Interviewer: The target is a glutaredoxin from Gammaproteobacteria: MPRYILDESKIHPRIQSTVENSFREVVEEVISMVEKEPVVVIGMAGNPNCKRACKILDKQKKAYRYVEYGSYLKEWRKRNALKMWTGWKTFPMVFIDGILIGGAEDLKKWGQGE

The starting antibody Fv, numbered sequentially along each chain, is: VH: EVQLQESGPSLVKPSQTLSLTCSVTGDSNNFVLWNWIRKFPGNKLEYMGYIIFGEYTRYNPSLESRISITRDTSKNQYYLQLNSVTTEDTATYFCARQDVFTLDMYWGQGTTLTVSS VL: QAVVTQESALTTSPGETVTLTCRSSTGPEALRNYLNWVQEKPDHLFTGLIGGTSNRVPGVPARFSGSLIGDKAALTITGAQTEDEAIYFCALLYNRLWVFGGGTKLTVL

Predicted structure:
């Protein structure tokens, strides 16, 4: 069952442009990145789980792309747009082969499974 | 310790479907791409495509209309299907295990397939 | 659309250092992290040597190393041995698919 997303037909025309364009460029930037790079980690400064995800990858000498969108109080609107796009409400967001697998704990579990 | 062995017919007629199996034994990691690669007579390699997480695939655009890569989780096997073959599909076919992070690639032994009437 | 180009043949002698190169029509950016080297010996015996441009695959002899030289990826064999006579392919990961070069036939005399 897919997650709930409000149908475009239920958004009043007067505000449709505002909704469509709110931080659209941030989402488009990440979409392009995850399409091009095998491993992408989207994070934020000062987040322990973002550090943990990077440590897991660094320990295995893995090539990956890491991008930060602000810190706790900075750029929260950009991070909110990314959460609304993905449905994943915490950082990091770990993408492998363009596929969101979750955060640091999920990365750890997948690495331990095989 | 991880072993890969390709198997399938050595001869297929034009217009038929080629079906090959990659049998995997030993430990395997979930962060592994299972690739298919073929080598033509004359030393030319062509990358065919991969499967990851048992269901996500990406194919060489030149083959996209004819190729399918699938997995049977119960048998730890990966399959290559190539439809509507011609004599130009004559090659040695390899499966290869690729670590997503290091990009290290471990090749199978290969299986030679001839397409001929 | 990527085209990956290698020398067609090189000759060296035992004990010498030889460098094979690999260039991409897409430019050098992808070569920094996404170039593999693989060795083919007789009877279709393929062995991955280098992953991610510079990382030696576990079990590969230390005389093999991967690097960037200018705008090219390079495989260097320091102190070549007679058993290194083989065909060497580079492979570039581009848009999540591998693009192979034409291979370099290395002769060790």
């Amino acid at each position: 069952m897919p997650r709930y997303i409000l149908d475009e037909s239920k958004i009043h025309p007067r505000i449709q442009s505002t909704v469509e364009n709110s931080f659209r460029e941030v989402v488009e930037e990440v979409i392009s990145m995850v399409e091009k790079e095998p491993v992408v980690v989207i994070g934020m400064a000062g987040n322990p789980n973002c550090k943990r995800a990077c440590k897991i990858l660094d320990k295995q000498k893995k090539a990956y792309r890491y991008v930060e969108y602000g810190s706790y109080l900075k750029e929260w609107r950009k991070r909110n747009a990314l959460k609304m796009w993905t449905g994943w409400k915490t950082f990091p967001m770990v993408f492998i082969d363009g596929i969101l697998i979750g955060g640091a704990e999920d990365l750890k579990k997948w690495g331990q499974g095989e | 310790e991880v072993q890969l062995q390709e198997s399938g017919p050595s001869l297929v007629k034009p217009s038929q479907t080629l079906s090959l199996t990659c049998s995997v034994t030993g430990d395997s990691n979930n962060f592994v791409l299972w690739n298919w690669i073929r080598k033509f007579p004359g030393n030319k390699l062509e990358y065919m495509g991969y499967i990851i997480f048992g269901e996500y695939t990406r194919y060489n655009p030149s083959l996209e209309s004819r190729i399918s890569i699938t997995r049977d989780t119960s048998k730890n096997q990966y399959y290559l299907q190539l439809n509507s073959v011609t004599t130009e599909d004559t090659a040695t076919y390899f499966c290869a295990r690729q670590d997503v992070f290091t990009l290290d690639m471990y090749w199978g032994q290969g299986t030679t397939l001839t397409v001929s009437s | 659309q990527a085209v990956v180009t290698q020398e067609s043949a090189l000759t060296t002698s035992p004990g010498e250092t030889v460098t094979l190169t690999c260039r991409s029509s897409t430019g050098p950016e992808a070569l920094r992290n996404y170039l593999n080297w693989v060795q083919e010996k007789p009877d279709h015996l393929f062995t991955g040597l280098i992953g991610g441009t510079s990382n030696r695959v576990p079990g590969v002899p230390a005389r093999f190393s991967g690097s960037l030289i200018g705008d090219k990826a390079a495989l260097t064999i320091t102190g070549a041995q007679t058993e290194d006579e083989a065909i060497y392919f580079c492979a570039l990961l581009y848009n999540r698919l591998w693009v192979f070069g034409g291979g370099t036939k290395l002769t060790v005399l």

Designer: All structures and binding effects discussed here are computed predictions, not measurements.

Interviewer: What does heavy-chain F31L+F53M do?

Designer: It scores below the starting design, which remains the baseline. F31 in CDR-H1 lies against target I96, I101, L107, W110 and G111, while F53 in CDR-H2 meets target I96, I99, I101 and W110. Replacing both rings may leave this hydrophobic patch poorly covered, but the variant cannot be placed reliably, and neither mutation can be blamed individually.

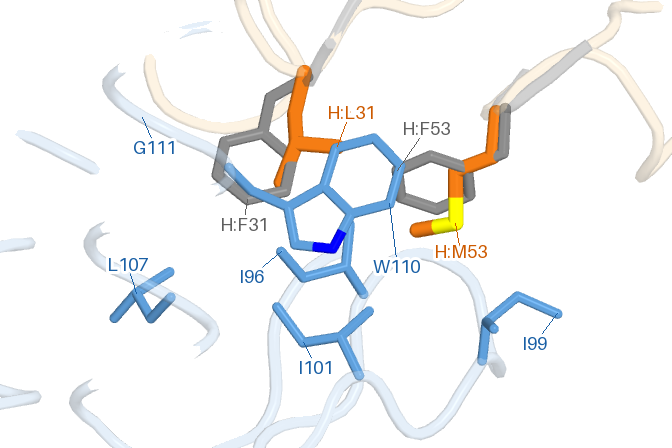
Heavy-chain F31L+F53M near target I96, I101 and W110, with old side chains gray, new ones orange and target residues blue. Dashes in these pictures mark polar contacts in a single prediction; the text goes by what most predictions agree on, which may be fewer bonds.

Interviewer: And light-chain Y34L, in CDR-L1?

Designer: That scores level with the baseline and is not kept. Tyrosine hydrogen-bonds to target E37 and touches P38. Leucine retains only the P38 contact, which suggests the hydrogen bond is dispensable here.

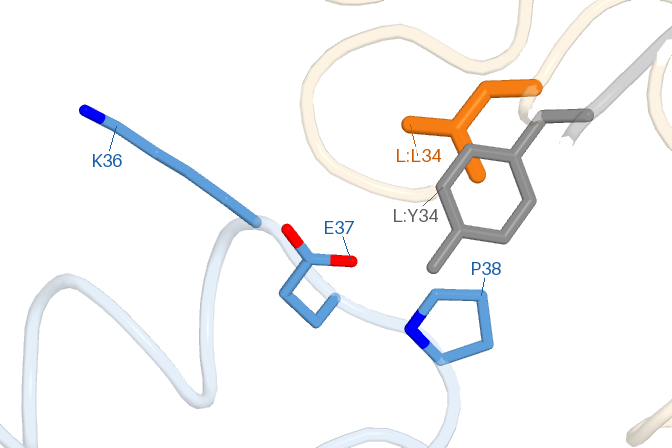
Light-chain Y34L beside target K36, E37 and P38.

Interviewer: What about heavy-chain Y56V+light-chain R96G?

Designer: It scores far below the baseline and is dropped. Heavy-chain Y56 rests on target I99. Light-chain R96, in CDR-L3, forms salt bridges with target E35 and D97 and hydrogen-bonds to the backbone of V34 and E35. The variant has no dependable binding arrangement. Shrinking one side chain and deleting another plausibly removes too much contact surface, though their shares are unknown.

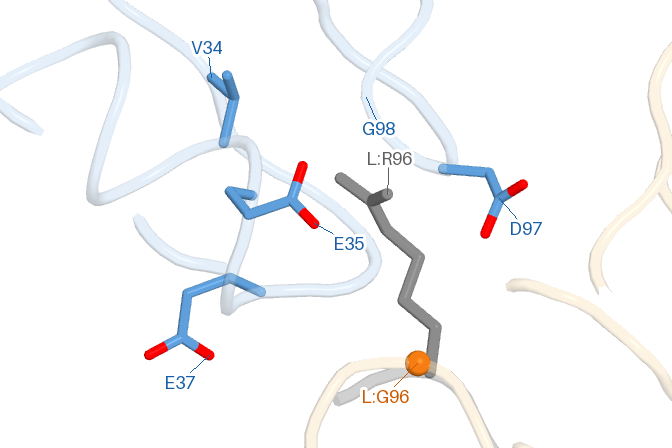
Light-chain R96G, laid onto the earlier design's pose, near target V34, E35 and D97.

Interviewer: How does heavy-chain D99G+F101Y fare in CDR-H3?

Designer: Below the baseline, so it is set aside. D99 pairs with target K62, and F101 nestles against target V39, L57 and K62. Glycine cannot form that salt bridge, and tyrosine brings a hydroxyl to a largely nonpolar spot. Either could matter, but the modelled placement is too uncertain to tell.

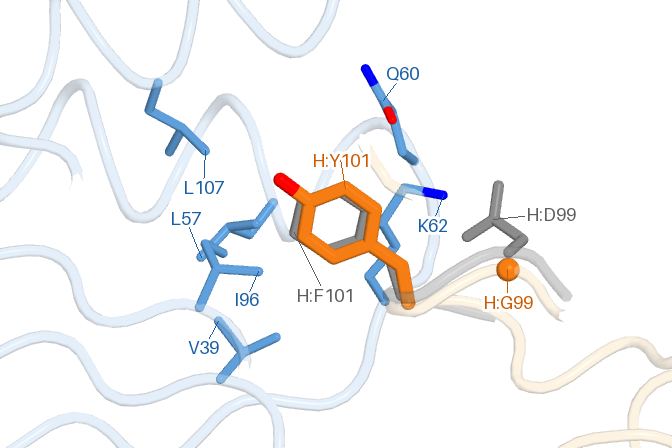
Heavy-chain D99G+F101Y near target V39, L57 and K62.

Interviewer: What happens with heavy-chain S28L+F31L?

Designer: It scores about even, and the baseline stands. S28 only grazes target G113, and L28 makes no lasting contact. L31 keeps target I96 and W110 but loses I101, L107 and G111. Elsewhere, hydrogen bonds to target D97 and V34 disappear, while new packing appears at D97 and A63, perhaps compensating. Leucine at heavy-chain 31 is therefore tolerable in at least this combination.

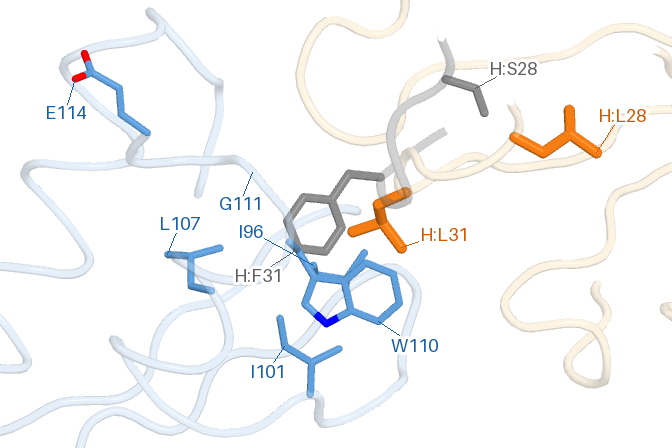
Heavy-chain S28L+F31L near target I96, I101, L107 and W110.

Interviewer: And heavy-chain F31V alone?

Designer: This variant scores below the baseline and is discarded. No trustworthy pose emerges, but short, branched valine probably cannot reach across the patch from target I96 to W110 as phenylalanine does, and as leucine partly can.

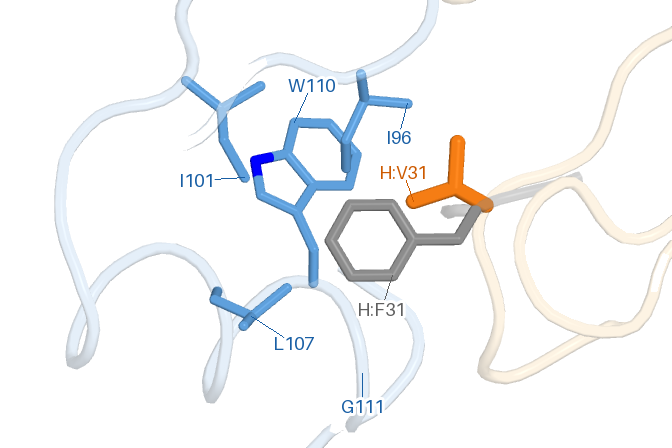
Heavy-chain F31V facing target I96, I101, L107 and W110.

Interviewer: What does light-chain R96L do?

Designer: It scores above the baseline and replaces it. Arginine's salt bridges and backbone hydrogen bonds go, and leucine lies against target E35, K36, E37, P38 and D97. Heavy-chain R58 also gains a hydrogen bond to the target D97 backbone, although heavy-chain I52 loses contact with that residue. Charged residues have nonpolar carbons too, and exposed salt bridges often contribute little. I infer that this position rewards a snug fit more than a charge, which would also suit the glycine result.

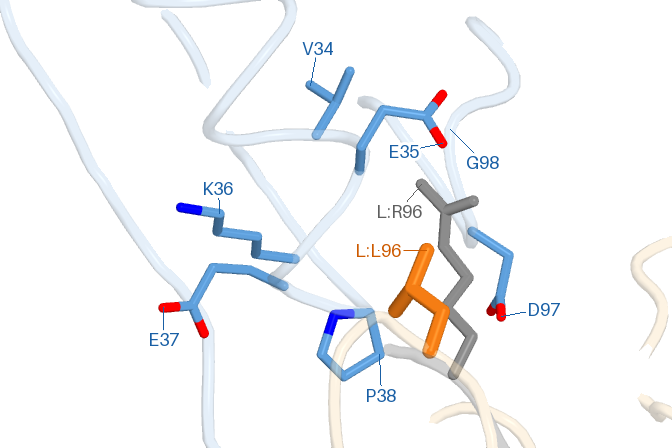
Light-chain R96L among target E35, K36, E37, P38 and D97.

Interviewer: Next door, what about light-chain N95Y?

Designer: The variant comes out above the baseline, so Y95 is carried forward with L96. Asparagine hardly reaches target E35 and K36, at the end of a helix, whereas tyrosine packs against both. Its broad ring probably covers their carbon stems, and that seems to outweigh the lost salt bridge between heavy-chain R58 and target E35.

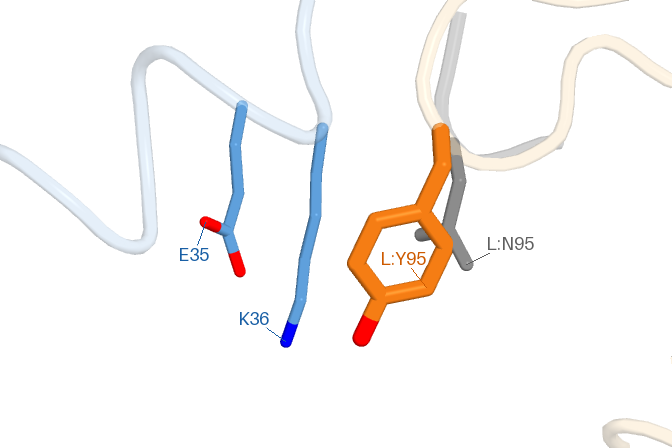
Light-chain N95Y beside target E35 and K36.

Interviewer: How about heavy-chain L33T+Y50H?

Designer: Together they score above the baseline, and both are kept. Each sits by the target's loop residue D97. T33 merely brushes it where leucine packed against it, while H50 preserves tyrosine's hydrogen bond and packing. Heavy-chain I52 and R58 now pack against D97 too, and heavy-chain F31 regains target I96. Two smaller side chains may let their neighbours settle closer, but the credit belongs to the pair.

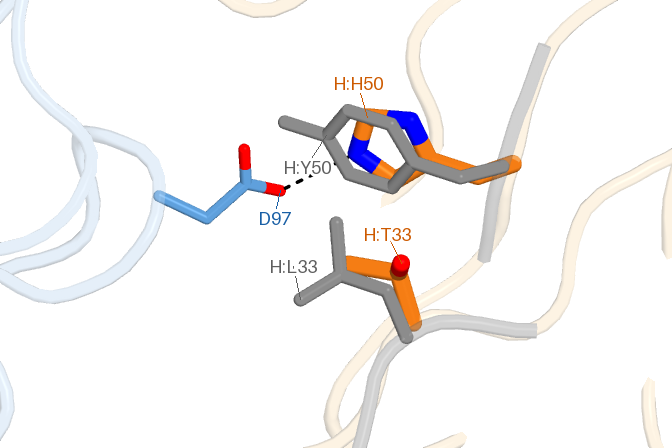
Heavy-chain L33T+Y50H around target D97.

Interviewer: What comes of heavy-chain N30V+light-chain N33H?

Designer: It scores on a par with the baseline, which stays. Heavy-chain V30 touches target W110 just as asparagine does, and light-chain H33 gives up only a faint contact with target A63. Little changes at the interface.

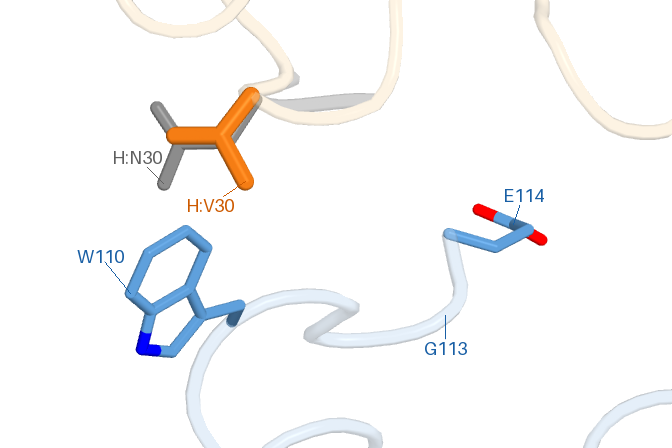
Heavy-chain N30V near target W110, G113 and E114.

Interviewer: And light-chain N33H by itself?

Designer: It also scores level and is not adopted. The glancing contact between this CDR-L1 position and target A63 vanishes, apparently without cost.

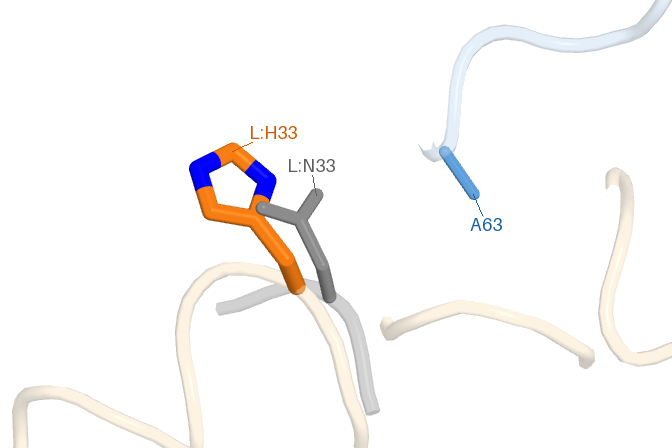
Light-chain N33H near target A63.

Interviewer: What about heavy-chain N29D+light-chain N33H?

Designer: The pair ties with the baseline and is left out. Heavy-chain 29 has no stable target contact as asparagine or aspartate, so the added charge finds no partner. Light-chain H33 again lets go of target A63.

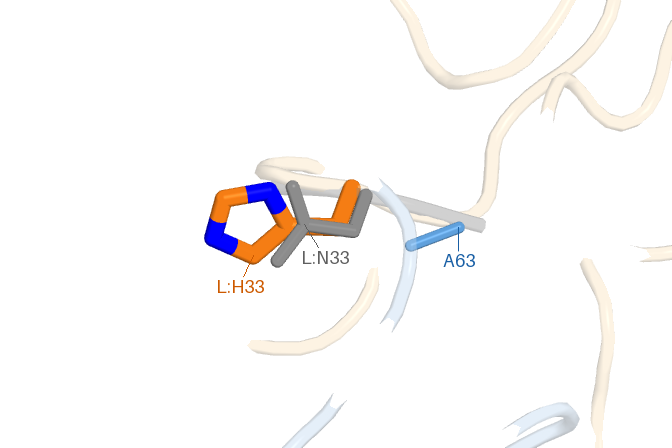
Light-chain N33H and nearby target A63.

Interviewer: How does heavy-chain N30V+M105L compare?

Designer: It scores about the same, leaving the baseline in place. V30 maintains the contact with target W110, and position 105 in CDR-H3 stays clear of the target as methionine or leucine. Heavy-chain L103 picks up target P38, with no evident benefit.

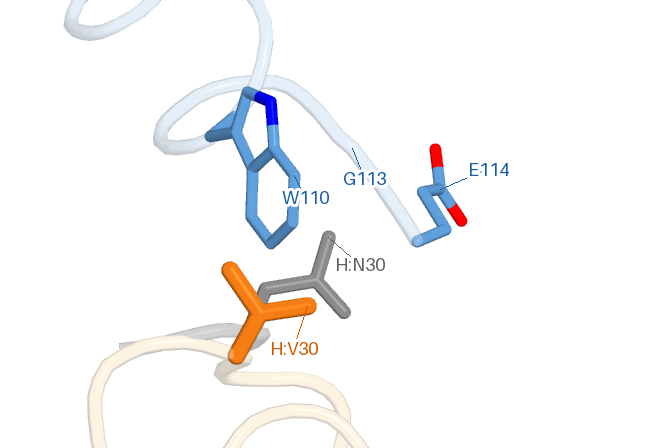
Heavy-chain N30V beside target W110, G113 and E114.

Interviewer: What happens with heavy-chain H50Y+light-chain Y95N?

Designer: Restoring those two starting residues scores below the baseline, so H50 and Y95 stay. Heavy-chain Y50 still hydrogen-bonds to target D97, but light-chain N95 only skims target E35 and K36. Heavy-chain R58 trades its packing and salt bridge at D97 for a salt bridge with E35. The drop fits the earlier gain from light-chain Y95, without isolating what histidine contributes.

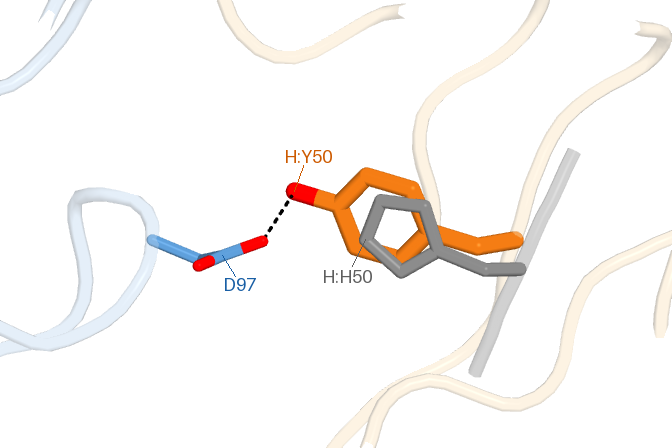
Heavy-chain H50Y beside target D97.

Interviewer: And light-chain V57I, in CDR-L2?

Designer: It scores even with the baseline and is not retained. Neither side chain engages the target, so the extra carbon has nothing there to pack against.

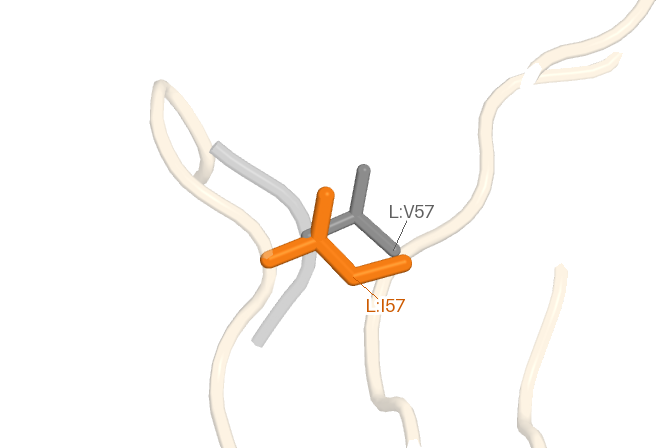
Light-chain V57I, with no target residue close enough to be drawn.

Interviewer: Which design is best overall?

Designer: The one carrying heavy-chain L33T+Y50H and light-chain N95Y+R96L. It scores far above the start, and its interface is predicted with confidence. Its sequence is: VH: EVQLQESGPSLVKPSQTLSLTCSVTGDSNNFVTWNWIRKFPGNKLEYMGHIIFGEYTRYNPSLESRISITRDTSKNQYYLQLNSVTTEDTATYFCARQDVFTLDMYWGQGTTLTVSS VL: QAVVTQESALTTSPGETVTLTCRSSTGPEALRNYLNWVQEKPDHLFTGLIGGTSNRVPGVPARFSGSLIGDKAALTITGAQTEDEAIYFCALLYYLLWVFGGGTKLTVL

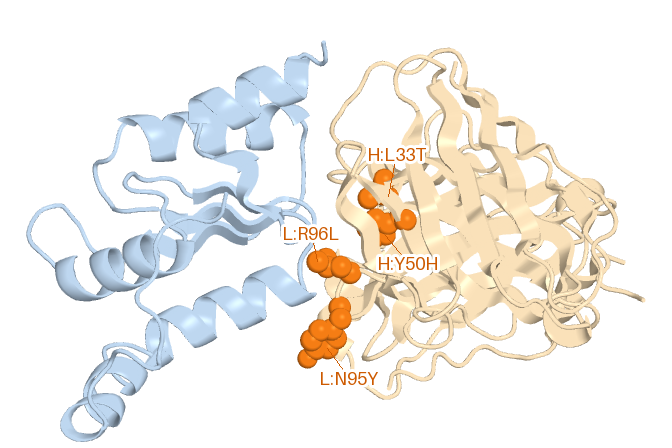
The final complex, with the target pale blue, the binder pale orange and side chains that differ from the start as orange spheres.

Interviewer: So what does this target want from a binder?

Designer: The predictions favor large hydrophobic side chains over the target patch around I96, I99, I101, L107 and W110, supplied by heavy-chain F31, F53 and Y56, with V100 also touching I96. Heavy-chain F101 covers target V39 and L57, while heavy-chain D99 pairs with target K62.

Around target D97, they favor a hydrogen-bonding histidine at heavy-chain 50 together with a small threonine at 33, as heavy-chain I52 and R58 close in. Along target E35 to P38, they favor packing, with an aromatic ring at light-chain 95 and leucine at light-chain 96, even at the expense of salt bridges.

Avoid valine at heavy-chain 31, and be wary of the paired changes that cut into the core: heavy-chain F31L+F53M, heavy-chain D99G+F101Y and especially heavy-chain Y56V+light-chain R96G. The mutations tried at the rim or away from the target bring no predicted gain.